# Side-chain swaps in a nanobody designed against a universal stress protein

The target is the universal stress protein in QAH/OAS sulfhydrylase 3'region-like, from Neoheterodontei.

Target sequence, possibly a single domain of the protein: MATPEEKRIVVIATDGSDHSDYAFDYYLQHVRKENDSVCLVNVPESYDLTLASPATVDSIVKDLKKKLKIIEDKSAKKIQENKLHGKFRTGQGKPGEVICQLAKEEKADLIVIGTRGLGKIRRTFLGSVSDFVVHHADMPVLVCRQETKGKHDDKEKQQKEKQQKKA

Starting nanobody, numbered sequentially along the chain: QVQLVESGGGVVQPGRSLRLSCAASGFYLSMYNVGWYRQAPGKQRELVASIRFFDDKLNYADSVKGRFTISRDNSKNTMYLQMNSLKPEDTAVYYCAKLLNSGPSPEGNYWGQGTQVTVSS

Predicted complex (target, then binder):
């Protein structure tokens, strides 16, 4: 019979991408313990708004809060559907720093984070997030690598070709 | 460029009030978690009050609940800390901050230069 003393706190980074979804699924299938409490963490995209008008800023703020609410609702649904105990948290700033800080505040026993496999995408400030977390976290980090061979490279090439044709 | 400029500090007797202001430039306060910290001599910088970006929830340190009020005027891009019933233990340099997250940790925050508040009899 499991006892309350076996409770474990797991921070799971989520950004709605395929690799973060893979990391959550990997946790469910291979890592989860019965009495785990999860903290799903999202760090929203940073914006440089130094030249934006006040009206543009107001619109962006509303849109970002709406997107965060959607992620929060989806996270709550994932927790409920999988009969997990947990919550959703967010912060702003550099994703790796925010994840490590929230994990410390939650006294997490484990951080679960996804990353790209072979065939990486070049447009990613998030490409270094798992690297930062591994080097700076105060607790074990599980890095889940989703195989990306072929598909991500093809999408990146297609995007560059479209941009070059417009130029 | 990001700038935070605090004002409104001073020397007051216990029981009096002060209102601190923080004028922000180079970013919009409404886009970030923001707040006030303080640092007494020889102590670590501690969170006093914050406004959470996601839902505008207000948070206060236990030592100031019921006495201090944080607010924000987005049209002026200015944040305030109304400090009532001041005590000698409130003596500190007060900093406004653009916070990394809504928690109490000072790591990764952007800071103003601070304004001194001294409460003495």
């Amino acid at each position: 019979m499991a006892t309350p003393e076996e409770k474990r706190i797991v921070v799971i980074a989520t950004d709605g991408s395929d690799h973060s979804d893979y990391a959550f699924d990997y946790y469910l299938q291979h890592v989860r313990k019965e009495n785990d409490s999860v903290c799903l963490v999202n760090v929203p995209e940073s914006y440089d708004l130094t030249l934006a008008s006040p009206a543009t800023v107001d619109s962006i703020v509303k849109d970002l809060k709406k997107k965060l609410k959607i992620i929060e609702d989806k996270s709550a649904k994932k927790i409920q559907e999988n009969k997990l105990h947990g919550k959703f948290r967010t912060g702003q700033g550099k994703p790796g720093e925010v994840i490590c800080q929230l994990a410390k505040e939650e006294k997490a026993d484990l951080i679960v984070i996804g990353t790209r496999g072979l065939g990486k995408i070049r447009r990613t400030f998030l490409g270094s997030v798992s690297d930062f977390v591994v080097h700076h976290a105060d607790m074990p980090v599980l890095v889940c690598r989703q195989e990306t061979k072929g598909k991500h490279d093809d999408k990146e090439k297609q995007q560059k070709e479209k941009q070059q044709k417009k130029a | 460029q990001v700038q935070l400029v605090e004002s409104g500090g001073g020397v007051v007797q216990p029981g009096r009030s002060l209102r601190l202001s923080c004028a922000a430039s180079g970013f919009y306060l409404s886009m970030y978690n923001v707040g006030w910290y303080r640092q007494a001599p020889g102590k670590q910088r501690e969170l006093v009050a914050s406004i959470r970006f996601f839902d505008d929830k207000l948070n206060y340190a236990d030592s100031v609940k019921g006495r201090f009020t944080i607010s924000r005027d987005n049209s002026k891009n200015t944040m305030y800390l109304q400090m009532n019933s001041l005590k000698p233990e409130d003596t500190a340099v007060y900093y406004c901050a653009k916070l990394l997250n809504s928690g109490p940790s000072p790591e990764g925050n952007y800071w103003g230069q601070g304004t001194q508040v001294t409460v003495s009899s």

All structures and binding changes described here are computed predictions, not laboratory measurements.

## 1. S102R

The first candidate carries S102R in CDR3, and its predicted binding is weaker than that of the starting design. The serine only grazes target R89. With arginine, the complex cannot be placed reliably, so there are no new contacts to read, although repulsion from R89 is a plausible cause. The starting design remains the incumbent.

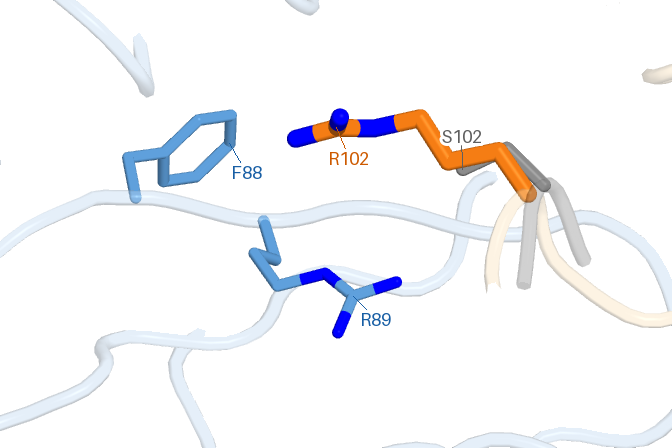
S102R beside target F88 and R89, with the old side chain in gray, the new one in orange and target residues in blue. In every panel, a dashed line is a polar contact in that particular model; some don't hold up in repeat predictions, and the text doesn't count them.

## 2. F54D+L100V

Combining F54D in CDR2 with L100V in CDR3 also weakens predicted binding. In the incumbent, F54 lies against target helix residues L68, K69 and E72, while L100 touches target V98 and shares a backbone hydrogen bond with target Q92. The candidate yields no dependable pose. Both swaps remove hydrophobic surface, which may explain the loss, but their effects cannot be separated.

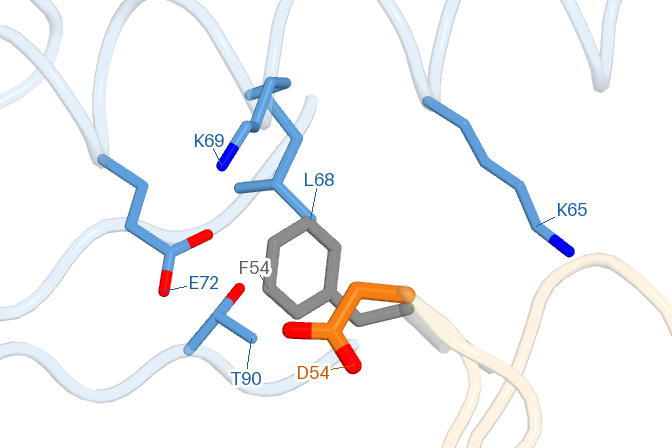
F54D with target K65, L68, K69 and E72.

## 3. N101T

With N101T in CDR3, predicted binding is much stronger. The asparagine offers only a hydrogen bond to target Q101. Threonine instead settles against Q101, L102 and E105 on that target helix and hydrogen-bonds to E105. Its compact, branched side chain probably suits the site by supplying a methyl group for packing right beside a hydroxyl. This candidate becomes the incumbent.

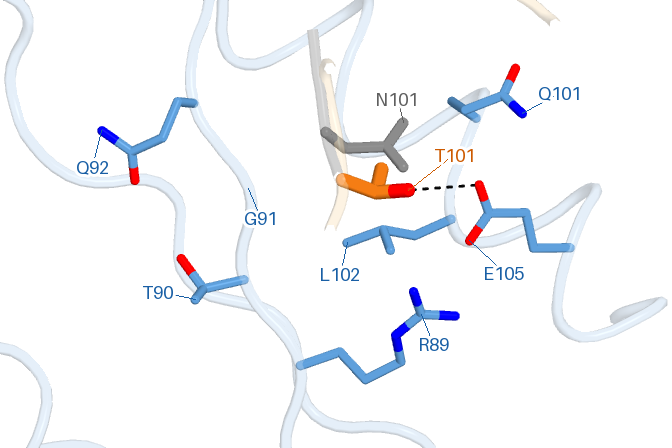
N101T among target Q92, Q101, L102 and E105.

## 4. S102D

S102D, at the next CDR3 position, strengthens predicted binding. Where serine hardly reaches target R89, aspartate forms a salt bridge with this strand residue and rests against both it and target T90. It also hydrogen-bonds to the T90 backbone through its own backbone and side chain. A short acid appears well matched to a positive charge next to an accessible loop backbone. The swap joins N101T in the incumbent.

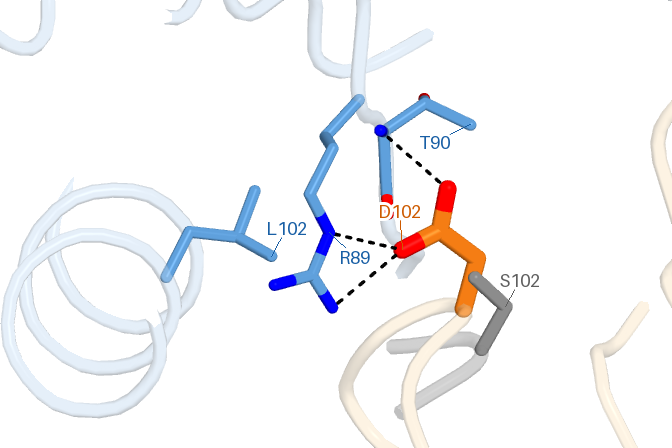
S102D with target R89, T90 and L102.

## 5. S30W

Predicted binding is essentially unchanged by S30W in CDR1. Serine skims target V57 and V61, whereas tryptophan lies against both and hydrogen-bonds to target D58. Binder M31, F53 and E107 also gain contacts with target V57, V61 and K104, respectively. These additions bring no clear benefit, for reasons the contacts do not reveal, and the incumbent keeps S30.

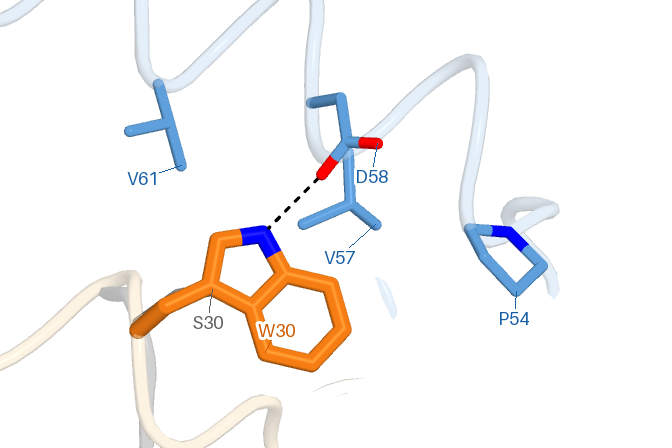
S30W near target V57, D58 and V61.

## 6. L99F+D102Y

The CDR3 pair L99F+D102Y makes predicted binding much weaker. L99 has only marginal contact with target Q92, and phenylalanine finds no stable partner. Tyrosine at 102 still touches target T90 but gives up the hydrogen bonds there and the salt bridge to target R89. Binder M31, F53 and S105 lose some packing too. The missing aspartate interactions are a likely cause, though this candidate does not isolate them.

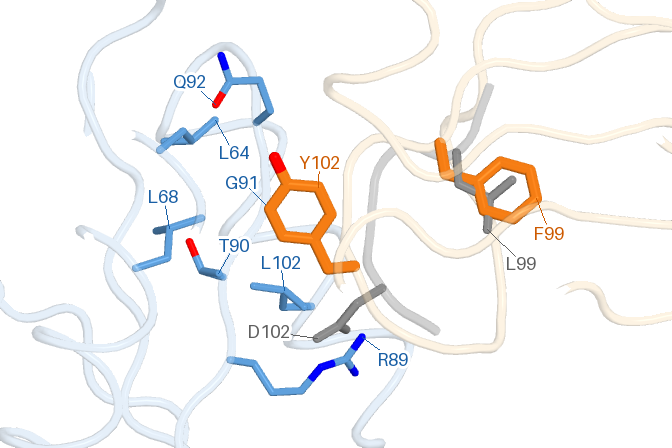
L99F+D102Y with target R89, T90, G91 and Q92.

## 7. T101W

T101W gives much weaker predicted binding. Tryptophan keeps contact with target Q101 and L102 and reaches V98, but loses threonine's packing and hydrogen bond with target E105. Nearby, binder S105 loses its hydrogen bond to target Q101 and its contact with E105. The indole is probably too bulky for CDR3 to sit well against this helix.

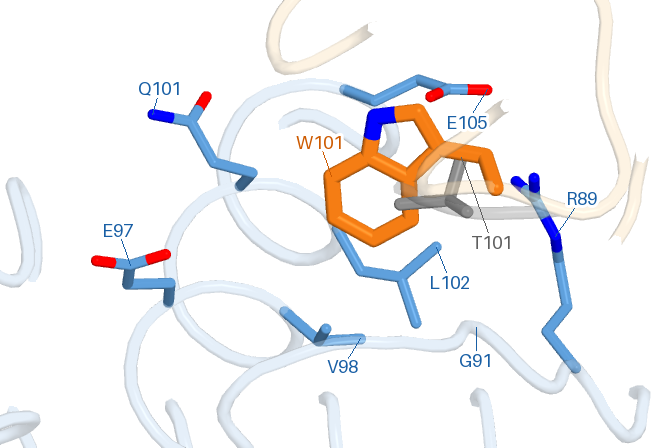
T101W among target V98, Q101, L102 and E105.

## 8. F54Y+G103R

For F54Y+G103R, predicted binding is weaker than the incumbent's. Tyrosine preserves the phenylalanine's packing against target L68, K69 and E72 and adds a hydrogen bond to E72. In CDR3, G103 only brushes target R89 and E105. Arginine there contacts R89 and forms a salt bridge with target E106, but brings positive charge close to target K87 and R89. That repulsion may outweigh the new bonds, although either swap could contribute.

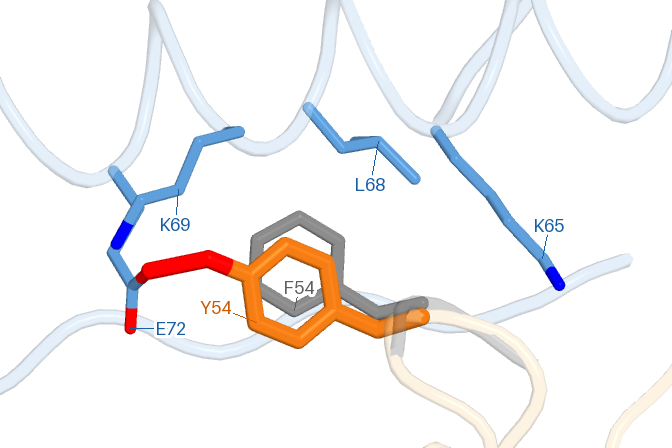
F54Y beside target L68, K69 and E72.

## 9. E107S

E107S in CDR3 leaves predicted binding about the same. The glutamate forms a salt bridge with target K104, while serine makes only glancing contact with target Q101. The bridge therefore seems to add little, as is common when water competes for both charges. The incumbent retains E107.

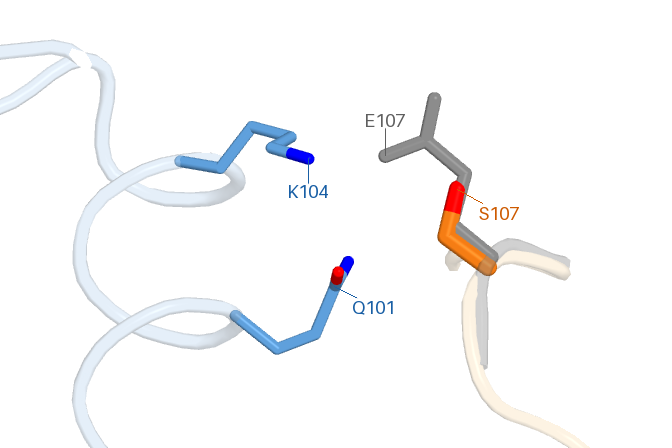
E107S with target Q101 and K104.

## 10. D102Y

On its own, D102Y produces much weaker predicted binding. Tyrosine scarcely meets target R89, and the aspartate's salt bridge to it and hydrogen bonds to target T90 disappear. Binder T101 also loses its packing against target E105. This swap is enough for a large loss without L99F, suggesting that aromatic bulk cannot replace a well-placed carboxylate.

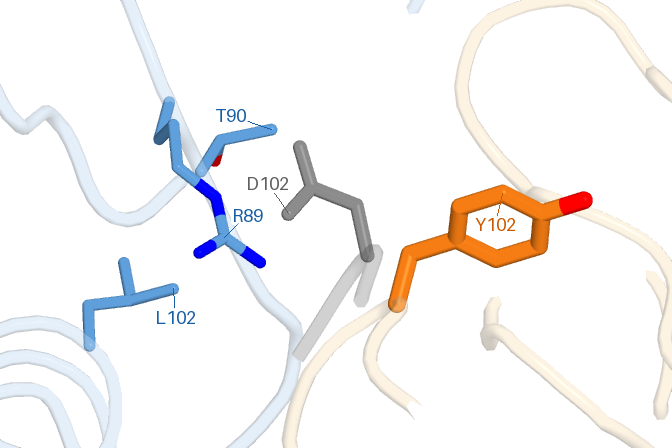
D102Y beside target R89, T90 and L102.

## 11. T101W+E107S

Predicted binding is much weaker with T101W+E107S. Here tryptophan keeps threonine's partners, including the hydrogen bond to target E105, and adds target G91 and V98. Serine at 107 gives up the bridge to target K104, and target Q101 loses its packing with binder L100 and its hydrogen bond with binder S105. The single swaps point to T101W as the main cause, perhaps through crowding of its neighbors.

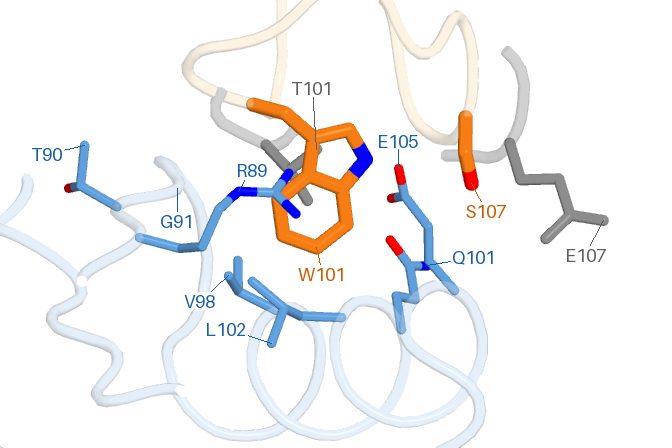
T101W+E107S with target G91, V98, Q101, L102 and E105.

## 12. E107A

E107A makes no appreciable difference to predicted binding. Alanine cannot form the salt bridge to target K104 and only just reaches target Q101. Its agreement with the serine result supports the view that this charge pair is dispensable. The swap is not carried forward.

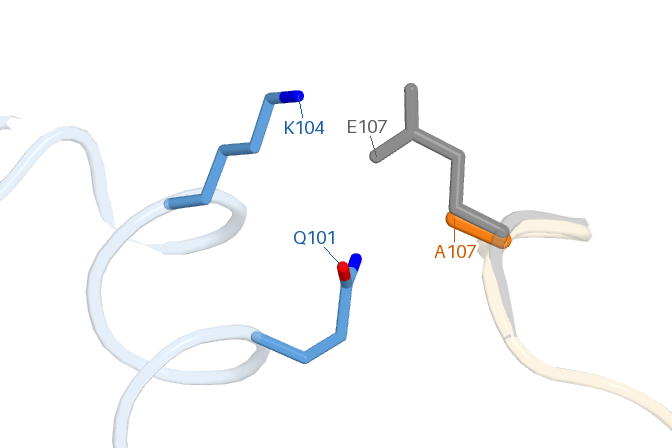
E107A near target Q101 and K104.

## 13. T101Y

The T101Y candidate shows much weaker predicted binding. Like threonine, tyrosine contacts target Q101, L102 and E105 and hydrogen-bonds to E105, and it also reaches target R89. However, binder S105 loses its hydrogen bond to target Q101, and binder R72 comes near the similarly charged target K65. As with tryptophan, a large ring seems to make its own contacts at the expense of the surrounding fit.

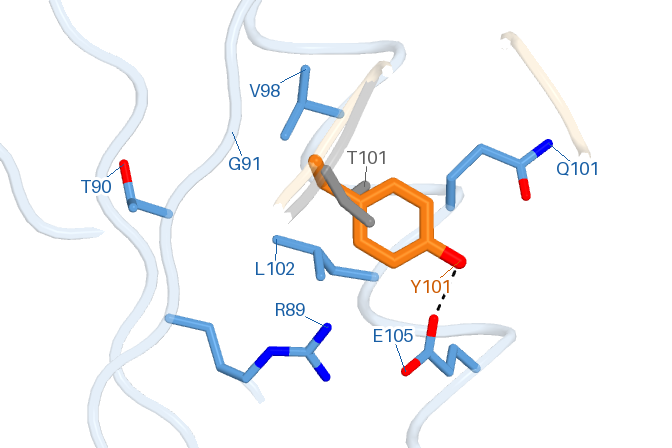
T101Y among target R89, Q101, L102 and E105.

## 14. F54L+S105F

Together, F54L in CDR2 and S105F in CDR3 give stronger predicted binding. Leucine maintains packing with target L68 and K69 but no longer reaches E72. Phenylalanine at 105 stays against target E105 and forfeits the serine's hydrogen bond to target Q101. These contacts do not explain the gain, and neither swap can be credited alone. Both enter the incumbent alongside T101 and D102.

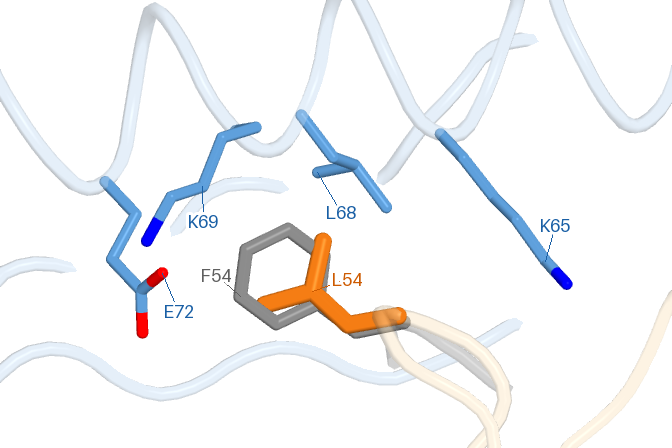
F54L with target L68, K69 and E72.

## 15. Y32F

After Y32F in CDR1, predicted binding is level with that of the new incumbent. Either ring rests against target Q92, so the tyrosine hydroxyl appears to contribute little to this contact. Y32 stays in place.

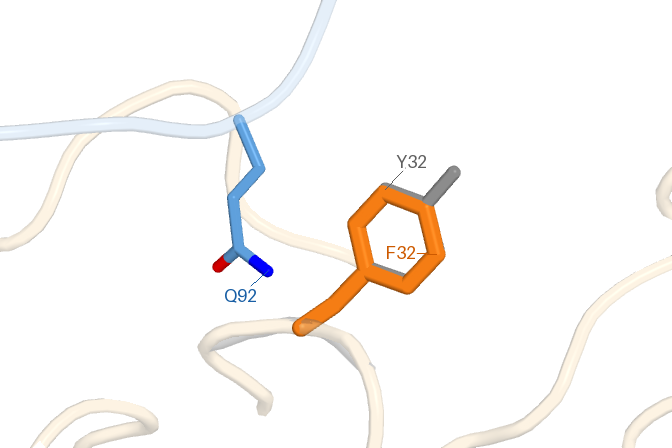
Y32F beside target Q92.

## 16. D102S

Restoring the starting residue with D102S leaves predicted binding much weaker. Serine again makes only faint contact with target R89, without the salt bridge or the hydrogen bonds to target T90. Binder L54 also loses contact with target K69. New contacts from binder F53 and L100 evidently do not compensate, and the incumbent keeps its aspartate.

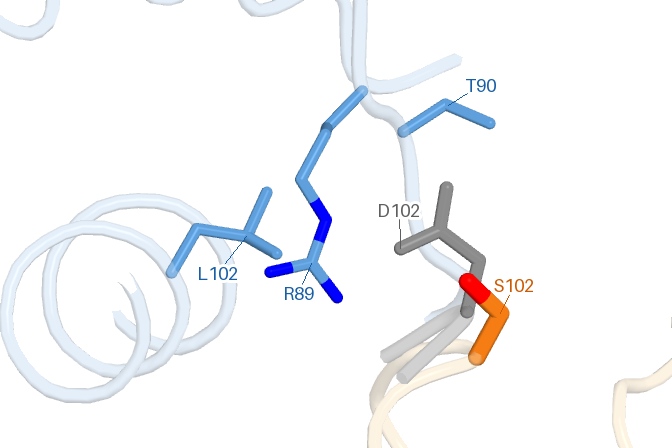
D102S with target R89, T90 and L102.

## 17. F53W+G103Y

Much weaker predicted binding follows F53W+G103Y. In CDR2, tryptophan retains the phenylalanine's contacts with target L64, K65, L68 and Q92 and adds a backbone hydrogen bond to K65. Tyrosine leans on target R89, which glycine only grazes. Although binder L54 and E107 gain contacts, binder M31 loses its packing with target I60 and its backbone hydrogen bond to Q92. Added bulk at either site may displace CDR1.

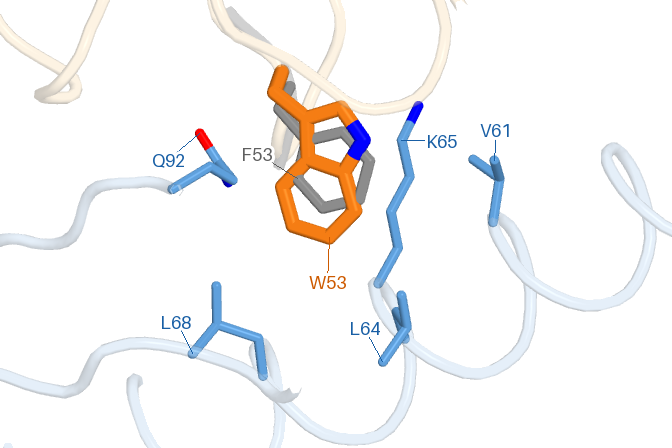
F53W among target L64, K65, L68 and Q92.

## 18. G103E

G103E weakens predicted binding. Unlike glycine, glutamate lies against target R89 and forms a salt bridge with it, but it also approaches the negatively charged target E106. Binder F53 and L54 gain some packing. Repulsion may contribute, yet every candidate that replaces G103 fares worse regardless of charge, so the loop may need glycine's small size or flexibility. Only this candidate tests the position alone.

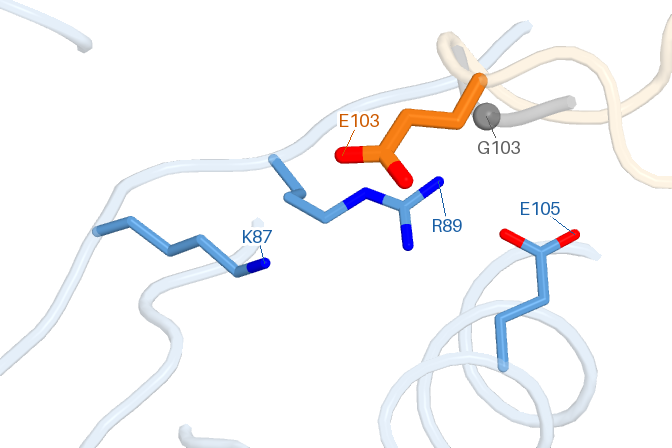
G103E near target K87, R89 and E105.

## Final design and target preferences

The best design is candidate 14, which carries F54L+N101T+S102D+S105F relative to the start. Its predicted binding is much stronger than the starting nanobody's, and its interface is modelled with confidence.

Final sequence: QVQLVESGGGVVQPGRSLRLSCAASGFYLSMYNVGWYRQAPGKQRELVASIRFLDDKLNYADSVKGRFTISRDNSKNTMYLQMNSLKPEDTAVYYCAKLLTDGPFPEGNYWGQGTQVTVSS

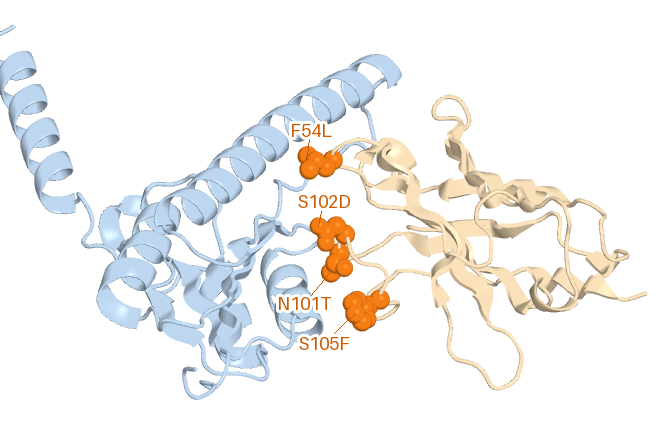
The whole final complex, with the target in pale blue, the binder in pale orange and side chains that differ from the start as orange spheres.

The predictions most clearly favor compact side chains at binder positions 101 and 102. Threonine at 101 combines packing and hydrogen bonding on the target helix bearing Q101, L102 and E105. Aspartate at 102 pairs with target R89 and engages the T90 backbone. Leucine at binder position 54 and phenylalanine at 105 are favored as a pair, with their separate contributions unknown.

Elsewhere in the modelled interface, binder Y28, M31, F53 and L100 supply hydrophobic packing, binder D56 pairs with target K65, and the backbones of binder M31, N33 and L100 hold target Q92. None of these residues is varied alone, so their roles rest on the modelled contacts. Binder positions 30, 32 and 107 tolerate the single swaps tried without clear gain.

The predictions disfavor large aromatic rings at binder position 101, serine, arginine or tyrosine at 102, and probably the replacement of glycine at 103. Overall, they favor side chains that match the local space and charge while leaving neighboring contacts intact, and extra contacts alone do not ensure stronger predicted binding.